# Reshaping a nanobody against the toxin RelE

The surface of the addiction module toxin RelE considered here runs from its N-terminal strand across the helices that follow, mixing charged side chains with hydrophobic ones. The binder was a 118-residue nanobody, numbered sequentially along its chain rather than by an antibody scheme.

Target sequence: MELESTPVFDKDVKRLDRSERKLLQELLEKIQQQPEAGKPMEHHANVFSKRTEHRRVVYQVKQQEGKILLLLYKNRDEAYEELRKMKL

Starting nanobody: QVQLVEYGGGSVQAGGYLRLSCVASGSNSSKYDMGWYRQAPGKERELVASITSHGETDYADSVKGRFTISRDNAKNTVYLQMNSLKPEDTAVYYCAAWSPVRLFDEYWGQGTQVTVSS

Predicted complex (target, then binder):
Amino acid sequence: MELESTPVFDKDVKRLDRSERKLLQELLEKIQQQPEAGKPMEHHANVFSKRTEHRRVVYQVKQQEGKILLLLYKNRDEAYEELRKMKL
Amino acid sequence: QVQLVEYGGGSVQAGGYLRLSCVASGSNSSKYDMGWYRQAPGKERELVASITSHGETDYADSVKGRFTISRDNAKNTVYLQMNSLKPEDTAVYYCAAWSPVRLFDEYWGQGTQVTVSS
């Protein structure tokens, strides 16, 4: 399945240092290999999260399009707040 | 693989203008975030302007209102319009491209010299 980003995700990752970018890259590879192995997000069908030490990727699996939409990369509180604003 | 080639560098008097272009080859640049960095002698390389694959722009404070980044995806080209140039803008300007989803897919041009004389 192909990874696709959102403007929110792009902004979240724009200034990460190299060590965090490496951790995030490994996480994105795992998401791409096993999209449904992430934590299901309550109230949002086909939306999952997977974490690094301090942050998580929240993503939506669009099975019929063969795509995984990367929604955000934030700490827990910011992720729940941002997700609540999104119309999925 | 993406290869980046910068054009449009040169010498200009203060108050002048230049337009840099960065032509990408090897793959479709529309998927990449792209930007311009600059490095003056003895200084660290700094981000000047960036444009995401979604068209969102960002600028260093020192260039806001004077520089404009844009892209033409049909030509695989990113532009930097530089107006009201100052001697402090003198640097080597580098084009860069990076993937928002393949975080170590980043590519750099060889740089183009911009010199602004008083």

Nothing was measured in the lab: every structure and every effect described here was computed. Each trial made one or more substitutions in the template, meaning the best design so far. The first template was the starting nanobody, which could not be placed on RelE with confidence.

## Trial 1: S50R

Ser50, in the binder's CDR2, had no assignable contacts and was replaced by a long, positively charged arginine. In the S50R variant, predicted recognition of the target was about equal to that of the template. The binding mode remained uncertain, and the template was kept.

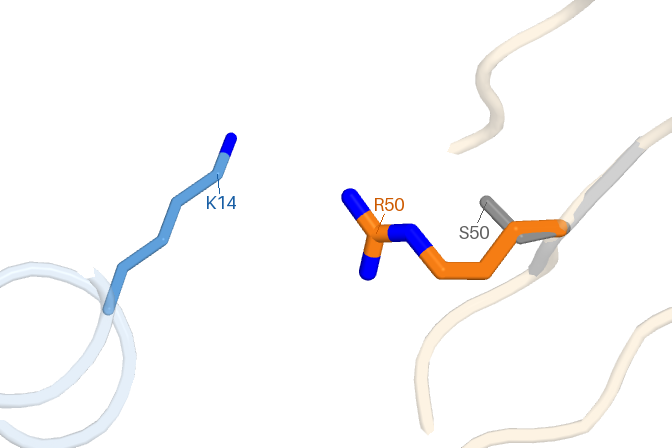
S50R near the target's Lys14, with the old binder laid onto the new pose; the old side chain is gray, the new one orange and target residues blue. Only one of the repeated predictions is pictured each time, with dashes for its possible hydrogen bonds; the description keeps to bonds found in a majority of the models.

## Trial 2: S50I, D58N, L103D and F104Q

Two substitutions made CDR2 less polar, while two replaced hydrophobic CDR3 residues with polar ones. None of the original residues had known partners. Swapped into the template, the set impaired predicted binding. No reliable pose emerged to explain the decline, and all four were dropped.

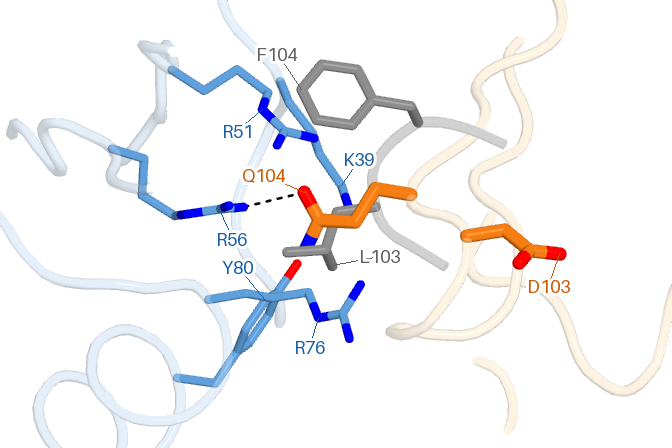
L103D and F104Q with the target's Lys39, Arg51, Arg56, Arg76 and Tyr80, the old binder laid onto the new pose.

## Trial 3: H54Y, P100V, R102Y and F104A

This trial changed His54 in CDR2 and three CDR3 residues, all still without defined contacts. Predicted affinity decreased relative to the template. With the docking still unresolved, no single substitution could be blamed, and none was retained.

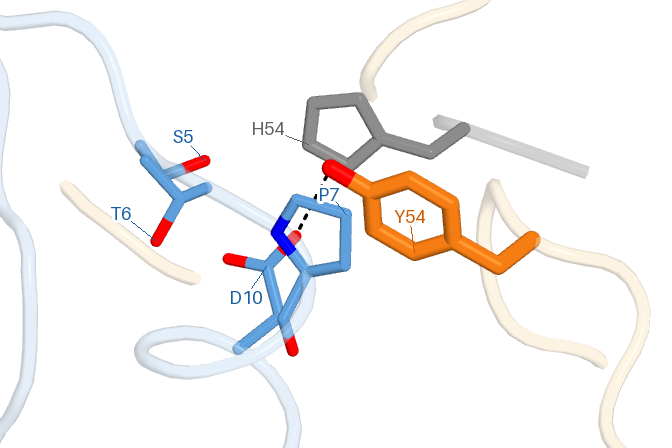
H54Y beside the target's Ser5, Thr6, Pro7 and Asp10.

## Trial 4: D33N, D58N, R102K and F104Y

Aspartates in CDR1 and CDR2 became neutral amides, alongside two conservative CDR3 substitutions. The old residues again had no established partners. In this variant, predicted recognition was poorer than in the template. There were no dependable contacts to interpret, and the starting design stayed in place.

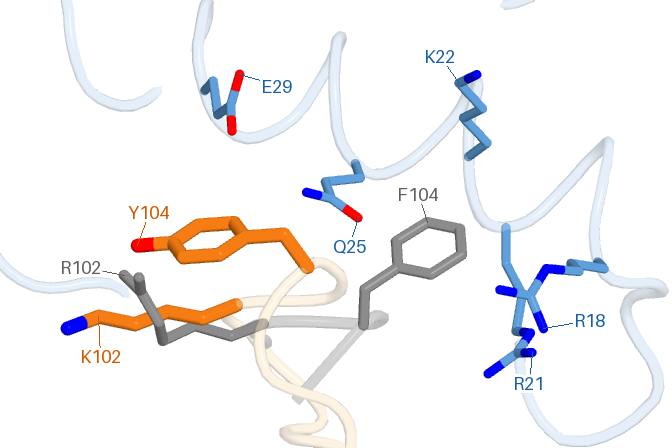
F104Y and R102K with the target's Arg18, Arg21, Lys22, Gln25 and Glu29.

## Trial 5: D33N

Asp33 in CDR1, whose contacts were unknown, was now changed alone, keeping its shape but losing its charge. Swapped into the template, D33N greatly boosted predicted binding, and the variant became the new template.

The nanobody now had a defined pose, although Asn33 itself made no consistent contact. It lay near the target's Asp10, so the substitution may have relieved repulsion between two carboxylates. In trial 4, the accompanying substitutions had presumably masked this benefit.

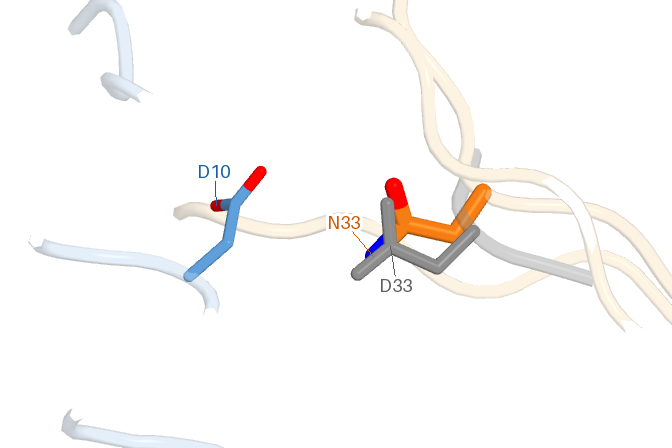
D33N near the target's Asp10.

## Trial 6: F104L

The binder's Phe104, in CDR3, rested against Arg18, Arg21, Lys22 and Gln25 on a target helix. With leucine there, predicted affinity decreased relative to the template.

Leu104 reached only Gln25, and its neighbor Leu103 lost its packing against the target's Val13 and Arg21. In this pose, the broad ring apparently helped seat the loop, so Phe104 stayed.

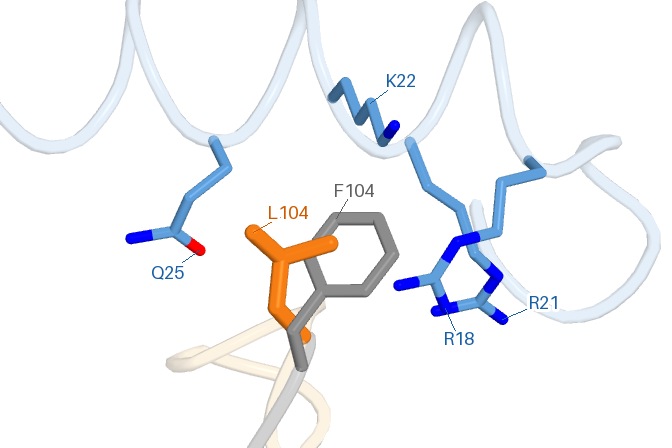
F104L with the target's Arg18, Arg21, Lys22 and Gln25.

## Trial 7: H54Y

The binder's His54 hydrogen-bonded to both the backbone and side chain of the target's Ser5, and lay against Thr6 and Pro7. In the H54Y variant, predicted recognition was far poorer than in the template.

Tyr54 kept the backbone bond and packed against all three residues, but lost the bond to the serine side chain. That loss may have mattered in this arrangement, and the substitution was set aside.

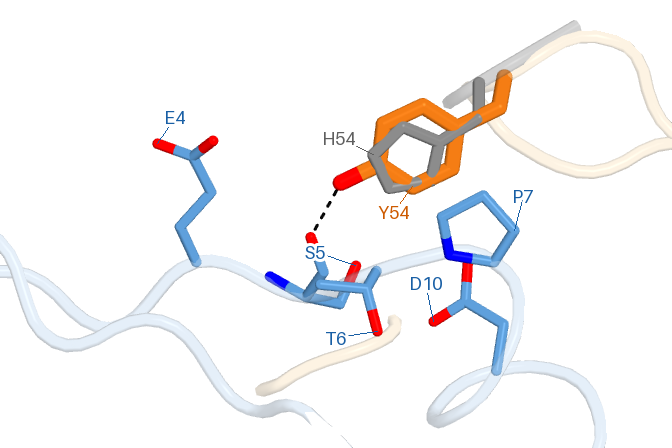
H54Y with the target's Glu4, Ser5, Thr6, Pro7 and Asp10.

## Trial 8: R102N

Arg102, in CDR3, only grazed the target's Gln25. Swapped into the template, the shorter, neutral asparagine severely impaired predicted binding and was not kept.

Asn102 grazed Gln25 too, while the binder's Leu103 lost contact with the target's Val13. These small differences did not explain so large a drop.

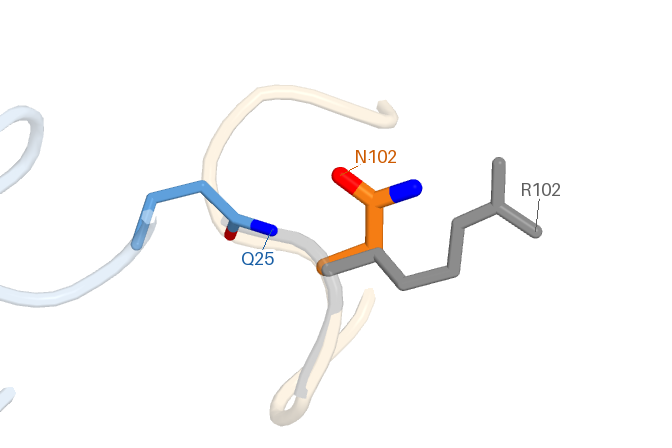
R102N beside the target's Gln25.

## Trial 9: L103W

The binder's Leu103 nestled among the target's Val13, Arg21, Leu24, Gln25 and Leu28, with its backbone hydrogen-bonded to Gln25. With tryptophan in its place, predicted affinity fell steeply relative to the template.

The complex no longer had a trustworthy pose. The rigid indole was probably too bulky for this largely hydrophobic pocket, and leucine remained.

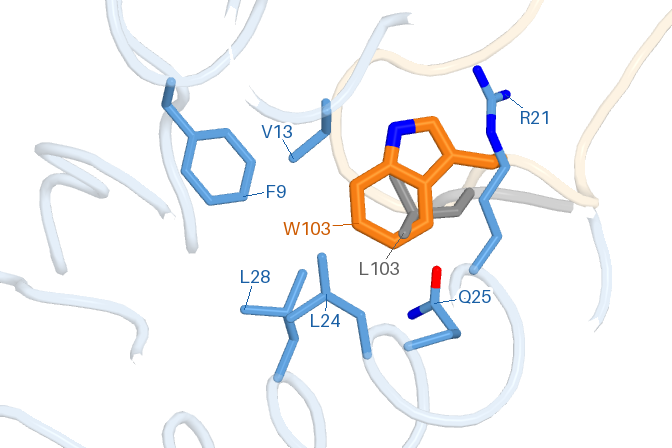
L103W among the target's Phe9, Val13, Arg21, Leu24, Gln25 and Leu28.

## Trial 10: D58Y

Asp58, in CDR2, formed a salt bridge with the target's Lys14. In the D58Y variant, predicted recognition was much poorer than in the template.

Tyr58 merely brushed the lysine. Trading a charge pair for a glancing contact was the likely cost, and the aspartate stayed.

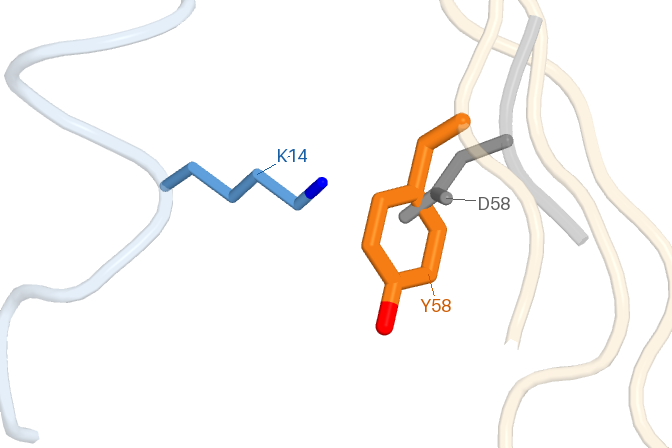
D58Y beside the target's Lys14.

## Trial 11: P100V

Pro100, in CDR3, sat against the target's Ser5. Swapped into the template, P100V sharply weakened predicted binding and was discarded.

The variant could not be docked with confidence. Valine is similar in size but lacks the ring that restrains proline's backbone, so the loop may have lost a useful shape.

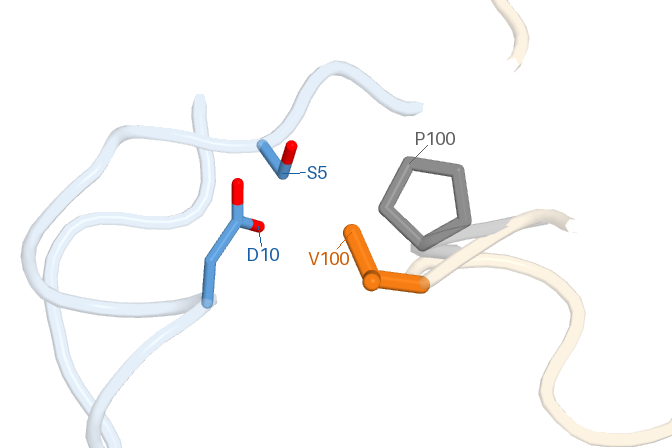
P100V with the target's Ser5 and Asp10.

## Trial 12: L103D

Aspartate replaced the binder's Leu103, which filled the pocket formed by the target's Val13, Arg21, Leu24, Gln25 and Leu28. Predicted affinity decreased greatly relative to the template.

Once more the pose became uncertain. Even with Arg21 nearby, burying a carboxylate among hydrophobic side chains was probably too costly. The template was unchanged.

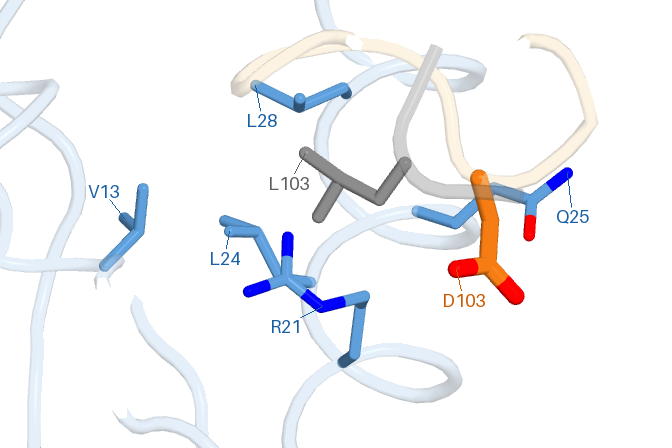
L103D among the target's Val13, Arg21, Leu24, Gln25 and Leu28.

## Trial 13: H54Y, E56A, R102N and L103I

In CDR2, His54 held the target's Ser5, Thr6 and Pro7, while Glu56 skimmed Pro7. In CDR3, Arg102 grazed Gln25 and Leu103 occupied its pocket. With all four substituted, predicted recognition was greatly improved over the template, and this variant took its place.

The pose shifted. Tyr54 now packed against the target's Glu4, Ser5 and Leu69, keeping the bond to the Ser5 backbone. Ala56 and Asn102 remained peripheral. Ile103 contacted Val13, Arg21, Leu24 and Gln25, with backbone hydrogen bonds to Arg21 and Gln25.

Elsewhere, the binder's Asn33 gained hydrogen bonds to Ser5 and Asp10, and framework Tyr37 gained one to Lys14. Asp58 exchanged its salt bridge with Lys14 for one with Lys11, while Val101 left Leu3 and Glu4.

No single substitution could take the credit. H54Y and R102N had each been harmful alone, which suggested that their effects depended on their companions and the new pose.

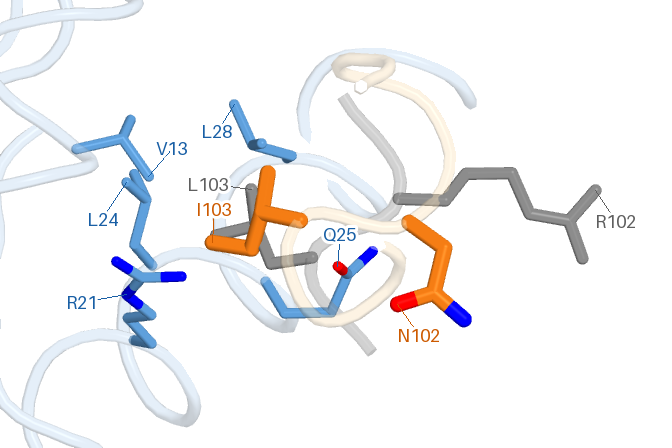
L103I and R102N with the target's Val13, Arg21, Leu24, Gln25 and Leu28.

## Trial 14: P100I

The binder's Pro100 now lay along the target's Leu3, Glu4 and Ser5. Swapped into the template, P100I strongly impaired predicted binding and was rejected.

Ile100 touched the same three residues, so contacts did not account for the result. As with valine, the likelier cause was the loss of proline's backbone constraint.

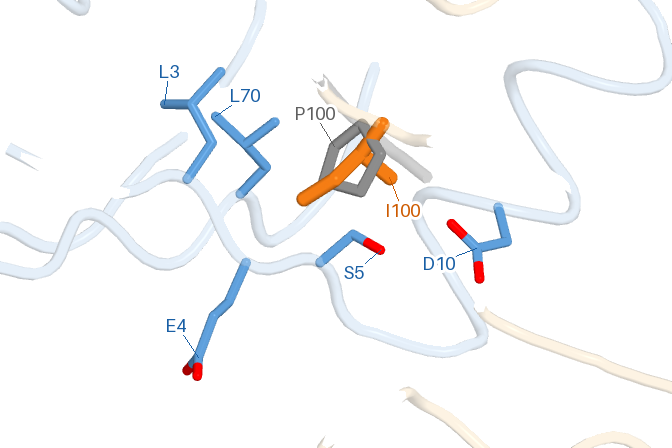
P100I with the target's Leu3, Glu4, Ser5, Asp10 and Leu70.

## Trial 15: T52N, S53L, Y54N and D58Q

All four substitutions fell in CDR2. Thr52 had packed against the target's Pro7, Ser53 had brushed Glu4, and Tyr54 had covered Glu4, Ser5 and Leu69. Asp58 had touched Pro7 and paired with Lys11. Predicted affinity dropped far below that of the template.

Asn52 and Leu53 only skimmed Glu4 and Glu2, respectively. Asn54 hydrogen-bonded to Glu4 without the ring's packing, and Gln58 kept Pro7 but lost the salt bridge. The binder's Asn33 also released Asp10, and Pro100 left Ser5. Glu106 switched its salt bridge from Lys14 to Arg21, and both it and Trp108 packed against Lys14. These gains seemingly could not offset the combined losses, and the template stood.

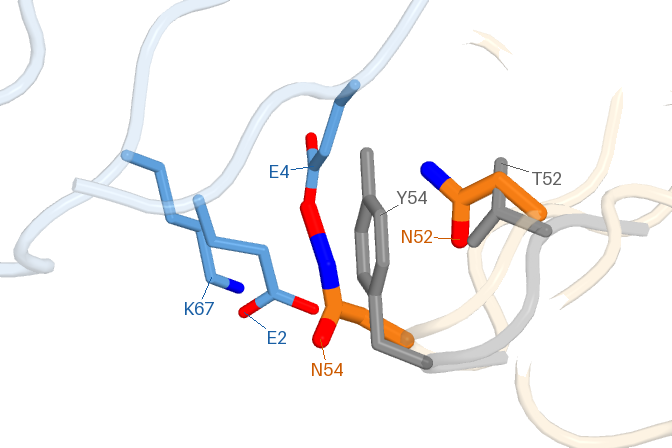
Y54N and T52N with the target's Glu2, Glu4 and Lys67, the old binder laid onto the new pose.

## Trial 16: W98V

Trp98, in CDR3, hydrogen-bonded to the target's Asp10 and packed against Asp10 and Lys14. In the W98V variant, predicted recognition was far poorer than in the template.

No convincing pose remained. Valine offers neither the indole's broad face nor its hydrogen-bond donor, which probably explained the decline. Tryptophan was retained.

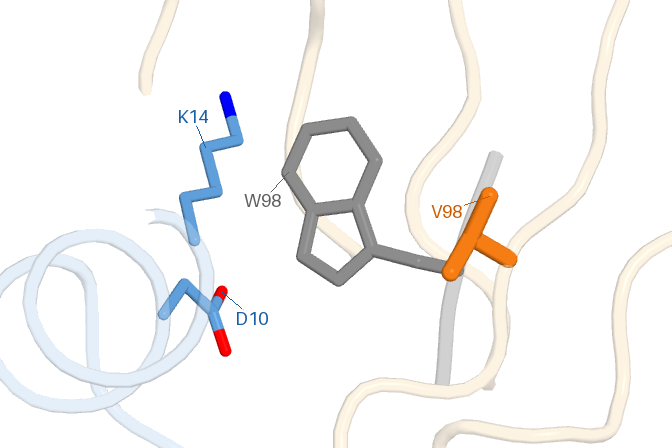
W98V with the target's Asp10 and Lys14.

## Trial 17: F104L

In the current template, the binder's Phe104 lay against the target's Arg18, Arg21 and Lys22. Swapped into this background, F104L boosted predicted binding and was carried forward.

Leu104 kept Arg21 and Lys22. The binder's Ile103 gave up its backbone bond to Arg21 but reached Leu28, and Glu106 gained a salt bridge with Arg21. The smaller side chain may have let the shifted loop settle more closely, whereas in trial 6 it had loosened a differently seated one.

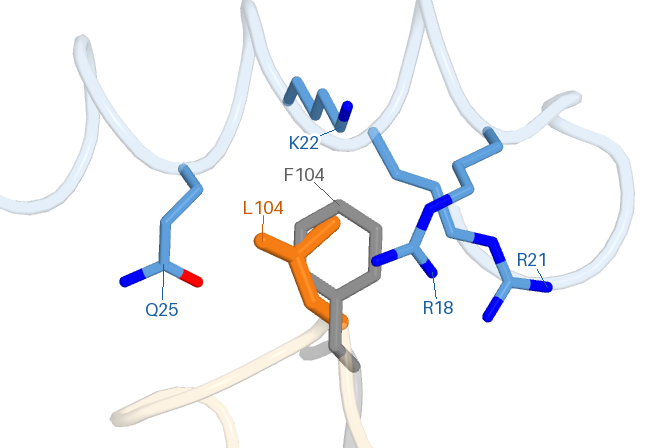
F104L with the target's Arg18, Arg21, Lys22 and Gln25.

## What the predictions favored against RelE

The best design carried D33N, H54Y, E56A, R102N, L103I and F104L. It had a confidently modelled interface and was predicted to bind far better than the start.

Final nanobody: QVQLVEYGGGSVQAGGYLRLSCVASGSNSSKYNMGWYRQAPGKERELVASITSYGATDYADSVKGRFTISRDNAKNTVYLQMNSLKPEDTAVYYCAAWSPVNILDEYWGQGTQVTVSS

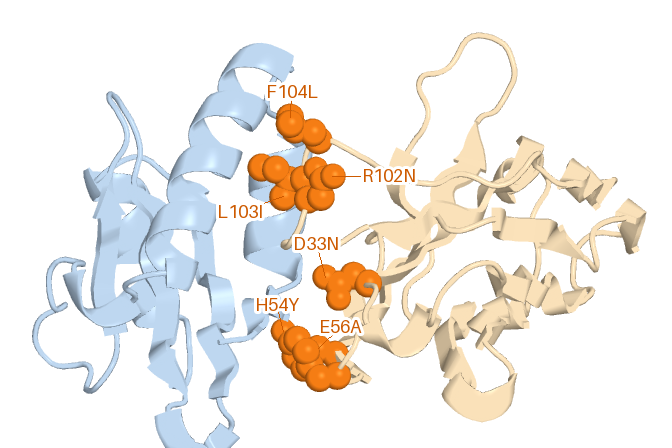
The final complex, with the target pale blue, the binder pale orange and side chains that differ from the start as orange spheres.

At the target's helices, the predictions favored a medium-sized aliphatic residue at binder position 103, fitting among Val13, Leu24 and Leu28. Near the target's Asp10, they favored neutral hydrogen-bonding groups: Asn33 and the large ring of Trp98. Along the N-terminal strand, the final pose used the binder's Pro100 and aromatic Tyr54, with Thr52 against the target's Pro7.

Complementary charges completed the modelled interface, pairing the binder's Asp58 with Lys11, Glu106 with Lys14 and Arg21, and Lys31 with Glu2. Framework Tyr37 and Leu47 also met the target's Lys14 and Lys11, respectively.

The predictions argued against an acid at binder position 33, great bulk or negative charge at 103, and giving up Trp98, Pro100 or the charge of Asp58. Preferences at 54, 102 and 104 depended on context: Tyr54, Asn102 and Leu104 each lowered predicted affinity in an earlier template, yet all belonged to the best design.